The target is a thioredoxin domain-containing protein from Sphaeropleales: MSAPLRCAHVTVPYTELEAGIEKLDRLPPPRYVVFTADPDPATGLPWCPDCVRALPAVRRTMEAQGAALLEVGVGQRADWKGNAAHPCRTDPRFNVGGVPTLVHWKGGEEAGEKLGAELENAASPEEAVAVVAKFILDTSGK

The starting design is a minibinder of 65 residues: QQHRYSEEFRRRYPRFARAFYRVMRRRYQRKQRENGRDDDDEEEFRDYVLDELDRLPPFFARLHQ

Computed backbone of the complex, before any changes:
């Protein structure tokens, strides 16, 4: 298991979610999990346009705040769309309904607030950063 | 006048300040509709948003550049 450079950012596929959570729990708070679309092999970009817009803002804002971030890829579009049994959808800690979804992670198997629709609907890079920054401000003292 | 730092910040990072205001505005409007309340003191809301903006590190404003 390779050590993270700053130990602030871990990326795993959804099939390794528990290993990702274990790494995240060892990092100091505040901690967050973002569920996102995997890169489309044909383009190299997330298959979900909302993730293409939002994910850079999430990564940069977390880095700027010094917040711990676990990125969880939900798989390709075919793995996710119409799949009610997808582990991220059924996990009671997260109950992910769409991507991107950002979750405050309290540690010890405990999730906090979720940010979905506002992040999906951010109209500009500035709005995406503002949405994430406000979310961190609101949750980081918990 | 109590928002001098916020005024200087808004002048220096106008795009981020406008985006932040919009985000806070949408949250406020959603909350008003959910509560069925229209106690909307526009000046009080604006001051709240500017106070929140003052609490953000200036570094966030540069992330979108």
């Amino acid at each position: 298991m390779s050590a993270p450079l700053r130990c602030a950012h871990v990326t795993v596929p959804y099939t390794e979610l528990e290993a990702g959570i274990e790494k995240l729990d060892r990092l100091p708070p505040p901690r967050y999990v973002v569920f996102t679309a995997d890169p489309d092999p044909a383009t190299g970009l997330p298959w979900c346009p909302d993730c293409v817009r939002a994910l850079p803002a999430v990564r940069r804002t977390m880095e700027a705040q010094g917040a711990a971030l676990l990125e969880v890829g939900v798989g390709q579009r075919a793995d996710w769309k119409g799949n009610a049994a997808h582990p991220c959808r059924t996990d009671p800690r997260f109950n992910v309904g769409g991507v991107p979804t950002l979750v405050h992670w309290k540690g010890g198997e405990e999730a906090g607030e979720k940010l979905g629709a506002e992040l999906e609907n951010a109209a500009s890079p500035e709005e995406a950063v503002a949405v994430v920054a406000k979310f961190i401000l609101d949750t980081s003292g918990k | 006048q109590q928002h001098r730092y916020s005024e200087e910040f808004r002048r220096r990072y106008p795009r981020f300040a406008r985006a932040f205001y919009r985000v806070m505005r949408r949250r406020y409007q959603r909350k008003q509709r959910e509560n069925g309340r229209d106690d909307d003191d526009e000046e009080e809301f604006r001051d709240y948003v500017l106070d929140e903006l003052d609490r953000l590190p200036p570094f966030f404003a540069r992330l979108h550049q």

The site lies on the target's helices, from Arg60 to Gln65 and from Glu118 to Asp138. There the target offers a nonpolar surface that includes Ala64, Pro125, Val129, Ala130, Val131, Ala133 and Leu137, alongside acidic Glu118, Glu126, Glu127 and Asp138 and basic Arg60 and Lys134. The binder meets it mainly with its second and fourth helices, helped by the third.

All structures and outcomes here are computed, so effects on binding are plausible predictions and not measurements. Each round alters the template, meaning the best design so far, and every change is in the binder.

What happens with Phe20Val, in the second helix, where the phenylalanine rests against the target's Ala130?

The variant underperforms the starting design by a wide margin in silico and is set aside. It cannot be placed on the target with confidence. Alanine's small side chain leaves room for a large partner, and valine is probably too short to fill that space.

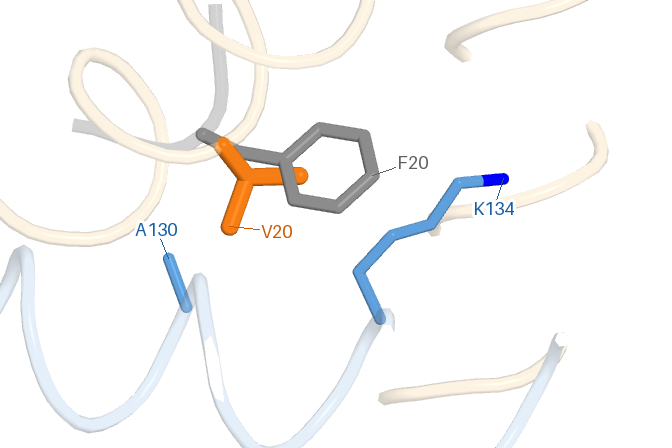
Phe20Val is shown with the old side chain in gray, the new one in orange, and the target's Ala130 and Lys134 in blue. In every panel, a dashed line is a polar contact in that particular model; a bond that most other predictions lack is treated as absent in the text.

How does Arg22Leu+Phe59Ile fare, when Arg22 in the second helix forms a salt bridge with the target's Glu127 and Phe59 in the fourth lies against the target's Ala64?

This pair outperforms the starting design in silico and becomes the template. Leu22 only grazes the glutamate, while Ile59 keeps the contact with the alanine. The salt bridge appears dispensable, and isoleucine may fit this nonpolar spot more neatly, but neither change can be credited separately.

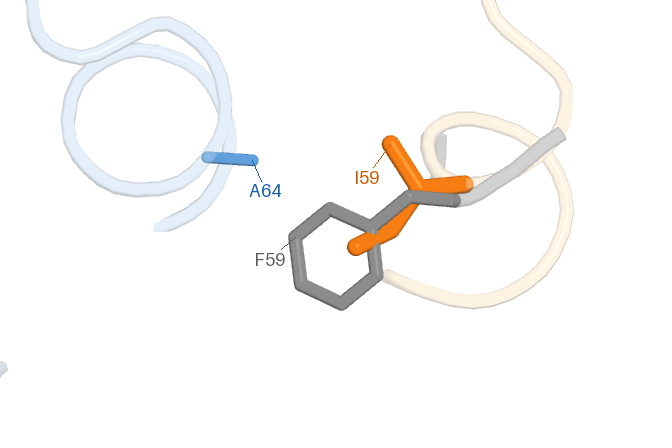
Phe59Ile is shown beside the target's Ala64.

What about Gln1Pro, at the binder's first residue, which has no lasting contact with the target?

In silico it underperforms the template, so glutamine stays. Proline makes no lasting contact either, and the interface does not explain the result.

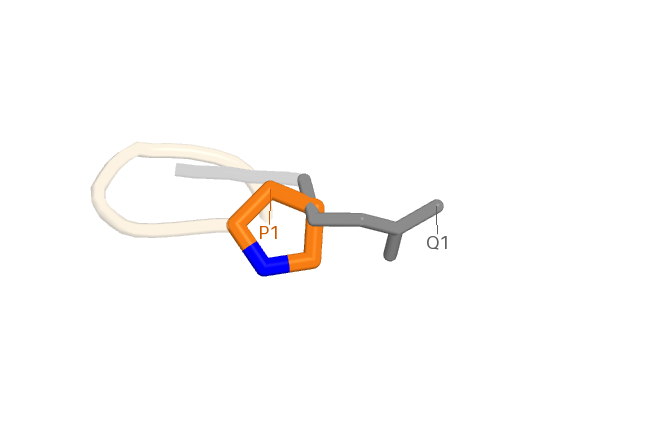
Gln1Pro is shown with the old binder overlaid on the new pose and no target residue near enough to draw.

What comes of Pro57Phe+Arg62Asn, given that Pro57, in the loop before the fourth helix, just brushes the target's Gln65, and Arg62, within that helix, has no regular target partner?

The variant greatly underperforms in silico and is dropped. No reliable pose emerges. Proline restricts the backbone and may help this loop position the fourth helix, although the change at 62 could also be responsible.

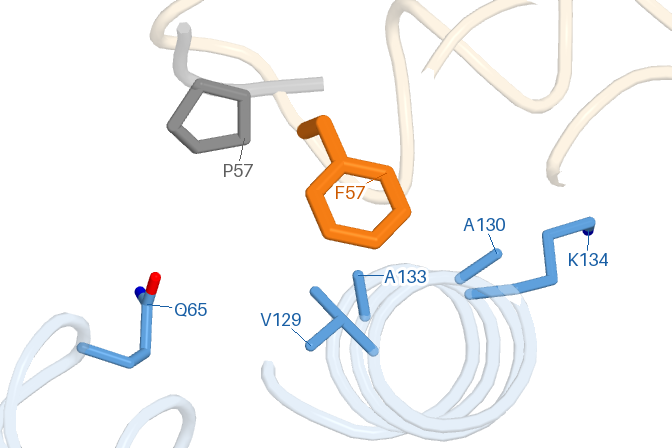
Pro57Phe is overlaid on the earlier pose, near the target's Gln65, Val129, Ala130, Ala133 and Lys134.

What does His64Asn do near the end of the fourth helix, where the histidine touches the target's Pro125, Glu126 and Val129?

It outperforms the template in silico and is carried forward. Asn64 stays against the target's Pro125 and Glu126 and forms a hydrogen bond to the backbone of that proline. Elsewhere, the binder's Phe20 gains contact with the target's Lys134. A smaller side chain may let the binder settle more comfortably, perhaps helped by the hydrogen bond.

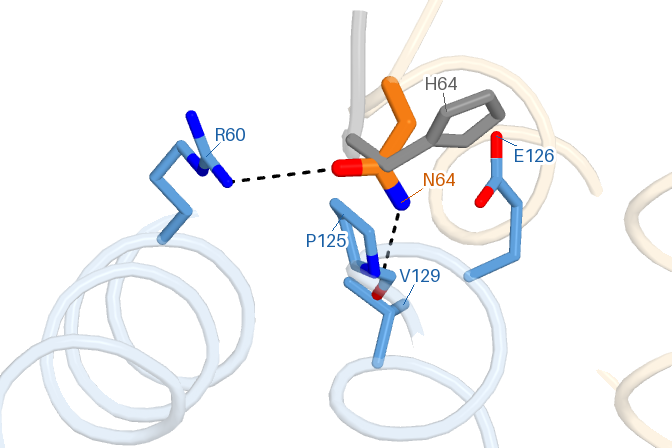
His64Asn is shown among the target's Arg60, Pro125, Glu126 and Val129.

And Asn64Val, replacing the asparagine that hydrogen-bonds to the target's Pro125 and touches the target's Glu126?

Valine outperforms asparagine in silico, so the template now carries Arg22Leu+Phe59Ile+His64Val. The hydrogen bond is gone, and Val64 nestles against the target's Pro125, Glu126 and Val129, while the binder's Leu63 loses contact with that same Val129. A compact nonpolar group seems to suit this largely hydrophobic patch better than an amide or a histidine ring.

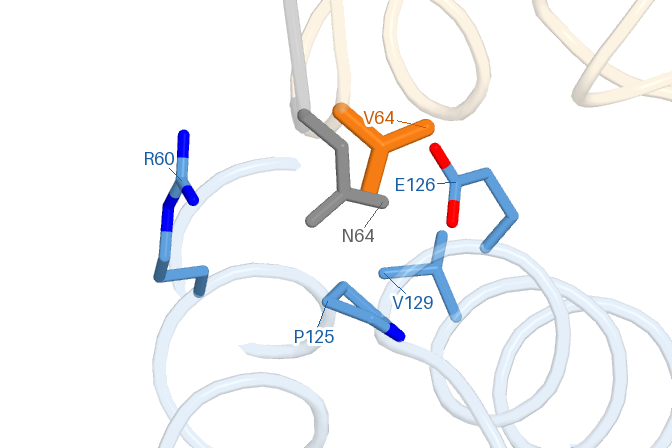
Asn64Val is shown with the target's Arg60, Pro125, Glu126 and Val129.

Where does Asp47Arg+Val64Asn lead, when Asp47 in the third helix has no stable target contact and Val64 sits on the target's Pro125, Glu126 and Val129?

The combination underperforms heavily in silico, and the template stands. Arg47 finds no stable partner, and Asn64 touches only the glutamate. The binder's Leu63 regains the target's Val129, but the binder's Arg30 loses its packing and salt bridge with the target's Glu118, and the binder's Tyr48 loses its hydrogen bond to the target's Lys134. The previous round suggests that giving up valine explains some of the drop. The share due to the charge reversal is unknown.

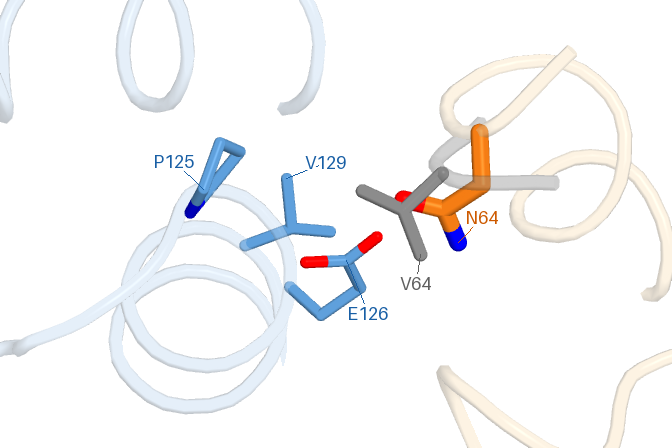
Val64Asn is shown near the target's Pro125, Glu126 and Val129.

What follows from Gln2Leu+Val64Asn, which alters a glutamine in the opening loop with no persistent target contact, along with the valine on the patch around the target's Pro125?

In silico this variant underperforms by a large margin and is not kept. Neither new residue holds a contact with the target, and the binder's Tyr48 again loses its hydrogen bond to the target's Lys134. Lost packing at the binder's position 64 is a likely contributor, though an effect of Leu2 cannot be excluded.

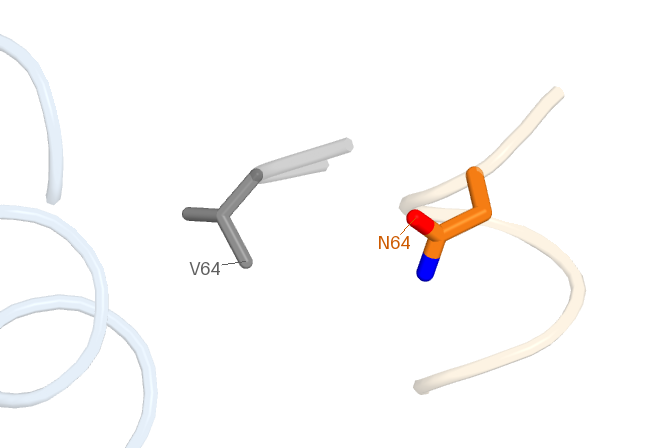
Val64Asn is shown with the old binder overlaid on the new pose and no target residue within drawing range.

How does the design respond to Ala19Val, where the second helix lies against the target's Glu126 and Glu127?

It strongly underperforms the template in silico, so alanine remains. Val19 touches the same glutamates, but the binder's Phe16, Phe20 and Val64 lose their respective contacts with the target's Val129, Ala130 and Pro125. The branched side chain probably props the helix away from the surface, and valine is also less suited to helices than alanine.

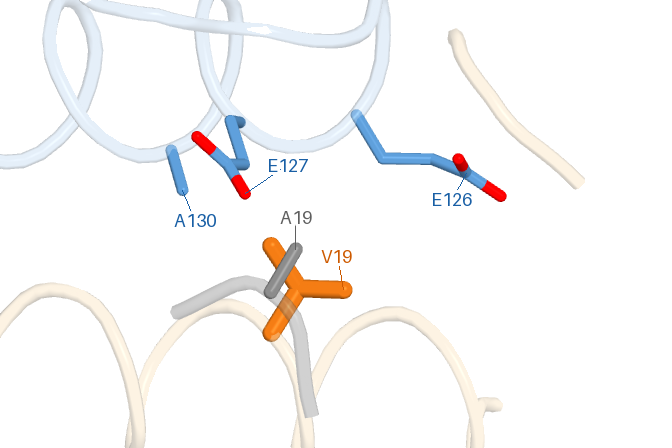
Ala19Val is shown facing the target's Glu126, Glu127 and Ala130.

What is the effect of Arg27Ser, when this second-helix arginine forms salt bridges with the target's Glu118 and Asp138 and lies against the target's like-charged Lys134?

Serine underperforms arginine in silico and is not adopted. It only skims the lysine, and the arginine's salt bridges disappear. The binder's Val23 picks up the target's Ala130, but the binder's Glu52 and Leu56 lose their hold on the target's Lys134 and Ala133, respectively. Reaching the acidic residues seems to be worth more than relieving repulsion from the lysine.

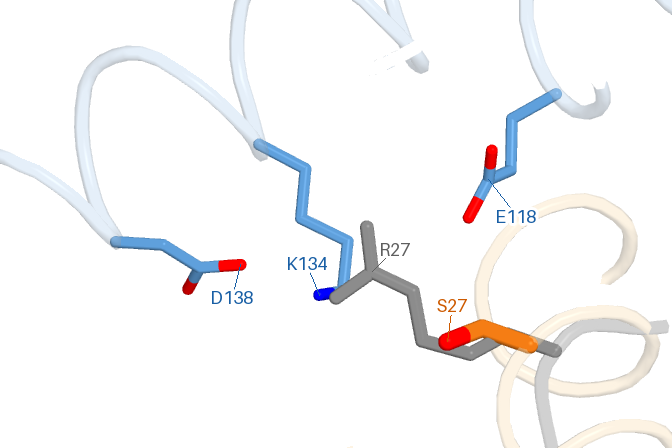
Arg27Ser is shown with the target's Glu118, Lys134 and Asp138.

What about Pro14Ala, early in the second helix, where the proline has no sustained contact with the target?

The result is a design that underperforms sharply in silico, and proline is retained. Ala14 has no sustained contact either. The binder's Tyr48, Ile59 and Val64 lose their respective links to the target's Lys134, Ala64 and Pro125, while the binder's Leu63 gains the target's Val129. The effect looks indirect, perhaps because proline sets how the helix begins.

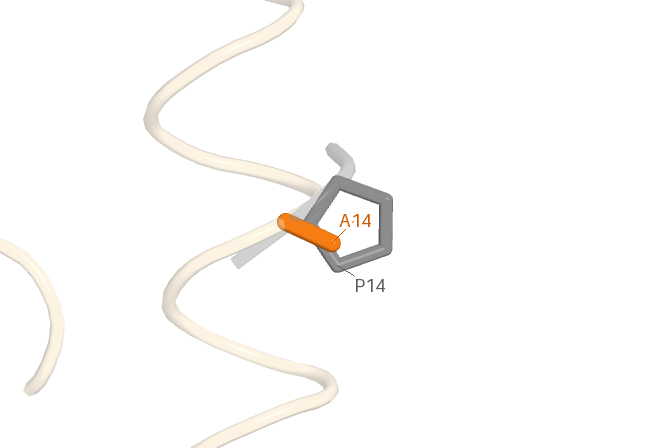
Pro14Ala is shown with no target residue close enough to appear.

How does Asp39Gly+Val64Asn turn out, given that Asp39 sits in a loop with no regular target partner and Val64 meets the target's Pro125, Glu126 and Val129?

It underperforms the template severely in silico and is discarded. Gly39 remains without a partner. Asn64 touches the target's Pro125 and Glu126 and hydrogen-bonds to the target's Arg60 and Pro125 backbone. The binder's Leu63 gains the target's Val129, while the binder's Phe20 and Arg30 stop packing against the target's Lys134 and Glu118, respectively. Hydrogen bonds may be a poor substitute for valine's fit, and glycine may also loosen the loop.

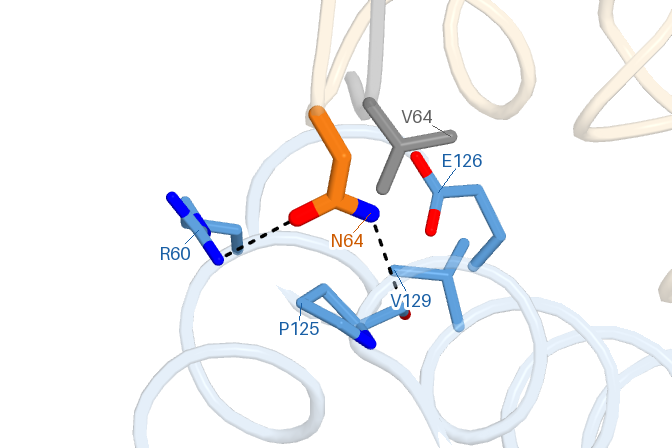
Val64Asn is shown among the target's Arg60, Pro125, Glu126 and Val129.

What does Leu63Gln bring to the fourth helix, where the leucine lies across the target's Arg60, Thr61 and Ala64 and its backbone hydrogen-bonds to that arginine?

Glutamine underperforms leucine by far in silico, leaving the template unchanged. Gln63 touches the target's Arg60 and Val129, but the backbone hydrogen bond and the threonine and alanine contacts are gone. A polar amide is probably a poor match for the surface that leucine covers.

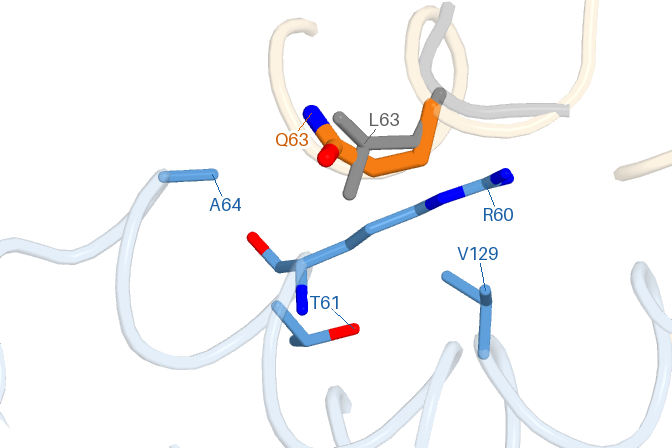
Leu63Gln is shown beside the target's Arg60, Thr61, Ala64 and Val129.

What happens with Arg27Tyr, which puts an aromatic ring where arginine pairs with the target's Glu118 and Asp138 and touches the target's Lys134?

In silico the variant underperforms, and arginine stays. Tyr27 leans on the lysine but cannot form salt bridges. The binder's Val23 gains the target's Ala130, and the binder's Arg55 hydrogen-bonds to the backbone of the target's Leu137, while the binder's Phe20 and Leu56 part from the target's Lys134 and Ala133, respectively. Taken with the serine result, this suggests that bulk cannot replace a long, positively charged side chain here.

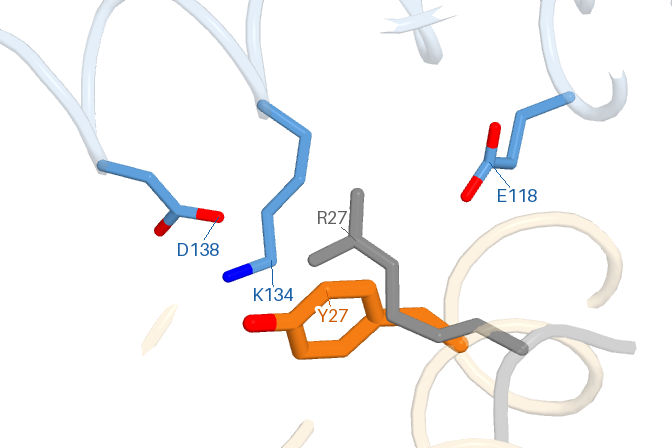
Arg27Tyr is shown near the target's Glu118, Lys134 and Asp138.

What comes of Tyr48Gln+Phe60Gln, when Tyr48 in the third helix hydrogen-bonds to the target's Lys134 and Phe60 in the fourth sits among the target's Thr61, Ala64, Gln65 and Ala133?

This design greatly underperforms the template in silico and goes no further. Its position on the target is too uncertain to assign contacts. The phenylalanine spans both stretches of the site, so its loss is a plausible cause, but the round cannot separate that from the loss of the tyrosine.

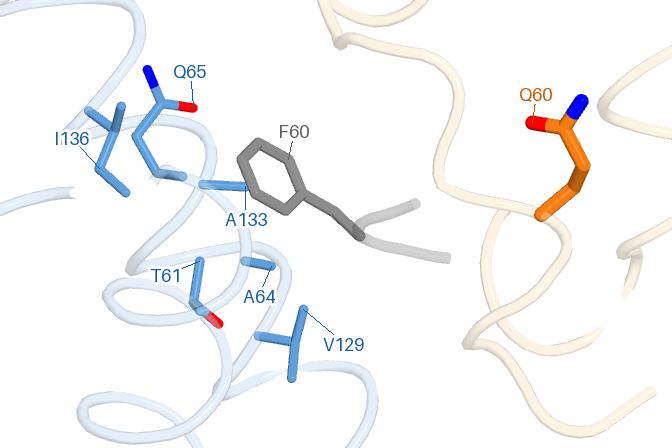
Phe60Gln is overlaid on the earlier pose, with the target's Thr61, Ala64, Gln65, Val129, Ala133 and Ile136.

How does Arg26Asp fare, at a second-helix position that forms a salt bridge with the target's Glu127?

Aspartate underperforms in silico, so the template keeps its arginine. Asp26 has no lasting target contact. It is short and carries the same charge as the glutamate, which probably turns an attraction into a repulsion.

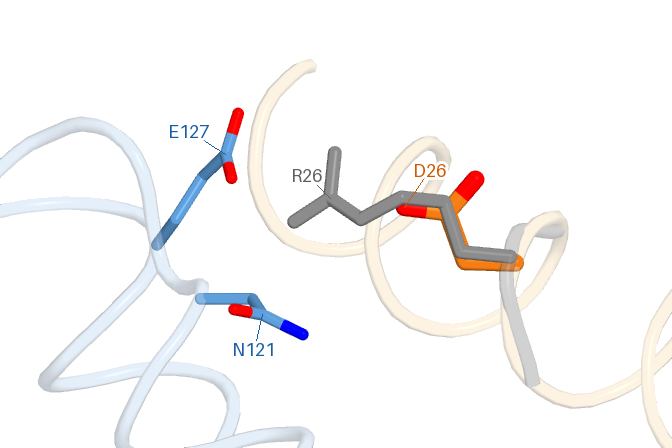
Arg26Asp is shown with the target's Asn121 and Glu127.

And Glu52His, in the third helix, where the glutamate pairs with the target's Lys134 but also lies near the target's like-charged Asp138?

By a large margin, it underperforms in silico, and glutamate is kept. The prediction settles on no trustworthy arrangement of the complex. Histidine is mostly neutral, so losing the salt bridge likely costs more than is saved by easing repulsion from the aspartate.

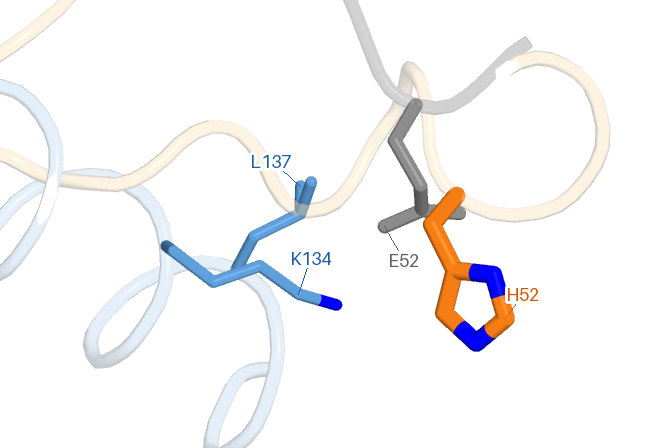
Glu52His is overlaid on the earlier pose, beside the target's Lys134 and Leu137.

What does Arg15Ala do early in the second helix, where the arginine forms a salt bridge with the target's Glu126?

The variant roughly matches the template in silico and does not replace it. Ala15 makes only glancing contact with the glutamate. This salt bridge may add little, or alanine's preference for helices may offset its loss.

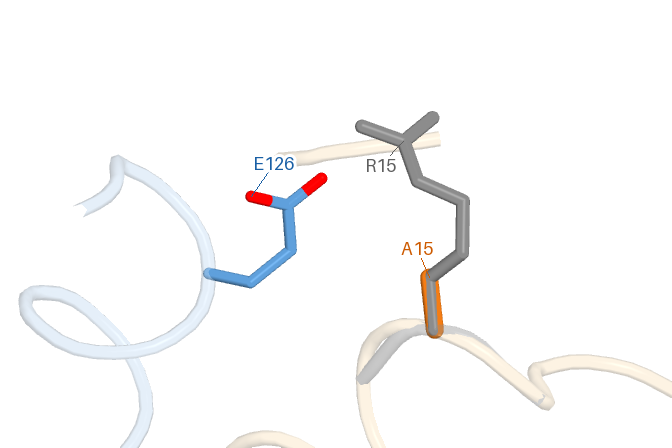
Arg15Ala is shown next to the target's Glu126.

What is the effect of Val23Phe, where the second helix presses against the target's Glu127 and Val131?

Phenylalanine underperforms valine drastically in silico and is not taken up. No dependable pose is found. The ring is probably too large for the space between the helices of binder and target.

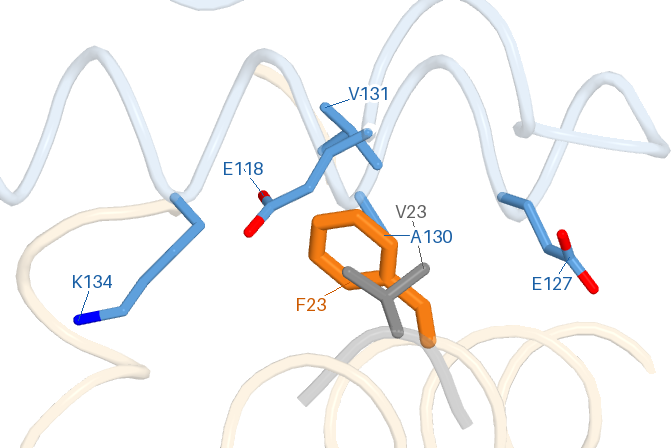
Val23Phe is overlaid on the earlier pose, among the target's Glu118, Glu127, Ala130, Val131 and Lys134.

Which design comes out best overall?

It is the one carrying Arg22Leu+Phe59Ile+His64Val, which far outperforms the starting design in silico and has a confidently predicted interface: QQHRYSEEFRRRYPRFARAFYLVMRRRYQRKQRENGRDDDDEEEFRDYVLDELDRLPPIFARLVQ

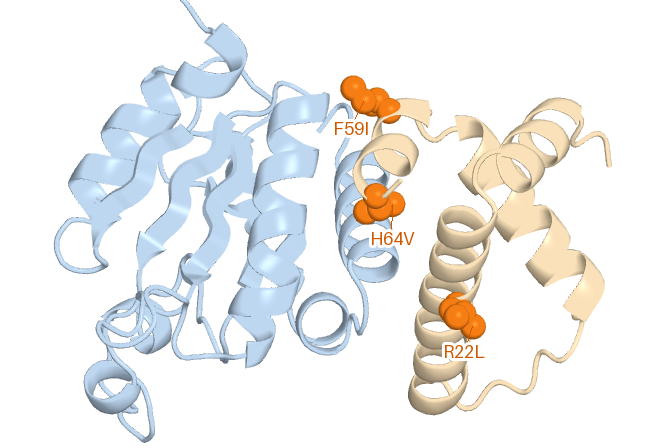
The final complex is shown with the target in pale blue, the binder in pale orange, and the side chains that differ from the start as orange spheres.

What does this target want from a binder?

The predictions favor nonpolar side chains sized closely to the surface. On the binder's second helix, that means a large Phe20 over the target's Ala130, with a small residue at binder position 19 and a modest one at 23, where extra bulk is disfavored. On the fourth helix, they favor Leu63 over glutamine, and compact Val64 over asparagine or histidine for the patch at the target's Pro125 and Val129. The binder's Phe16, Ile59 and Phe60 complete this face, although none is tested alone.

Around that face, the predictions favor complementary charges: the binder's Arg26 for the target's Glu127, its Arg27 for the target's Glu118 and Asp138, and its Glu52 for the target's Lys134. The binder's Arg30 and Tyr48 add further modelled polar contacts, while the salt bridges from its positions 15 and 22 appear optional. The predictions also favor keeping the binder's Pro14, and possibly Pro57, since a residue with little or no target contact may still hold the interface helices in position.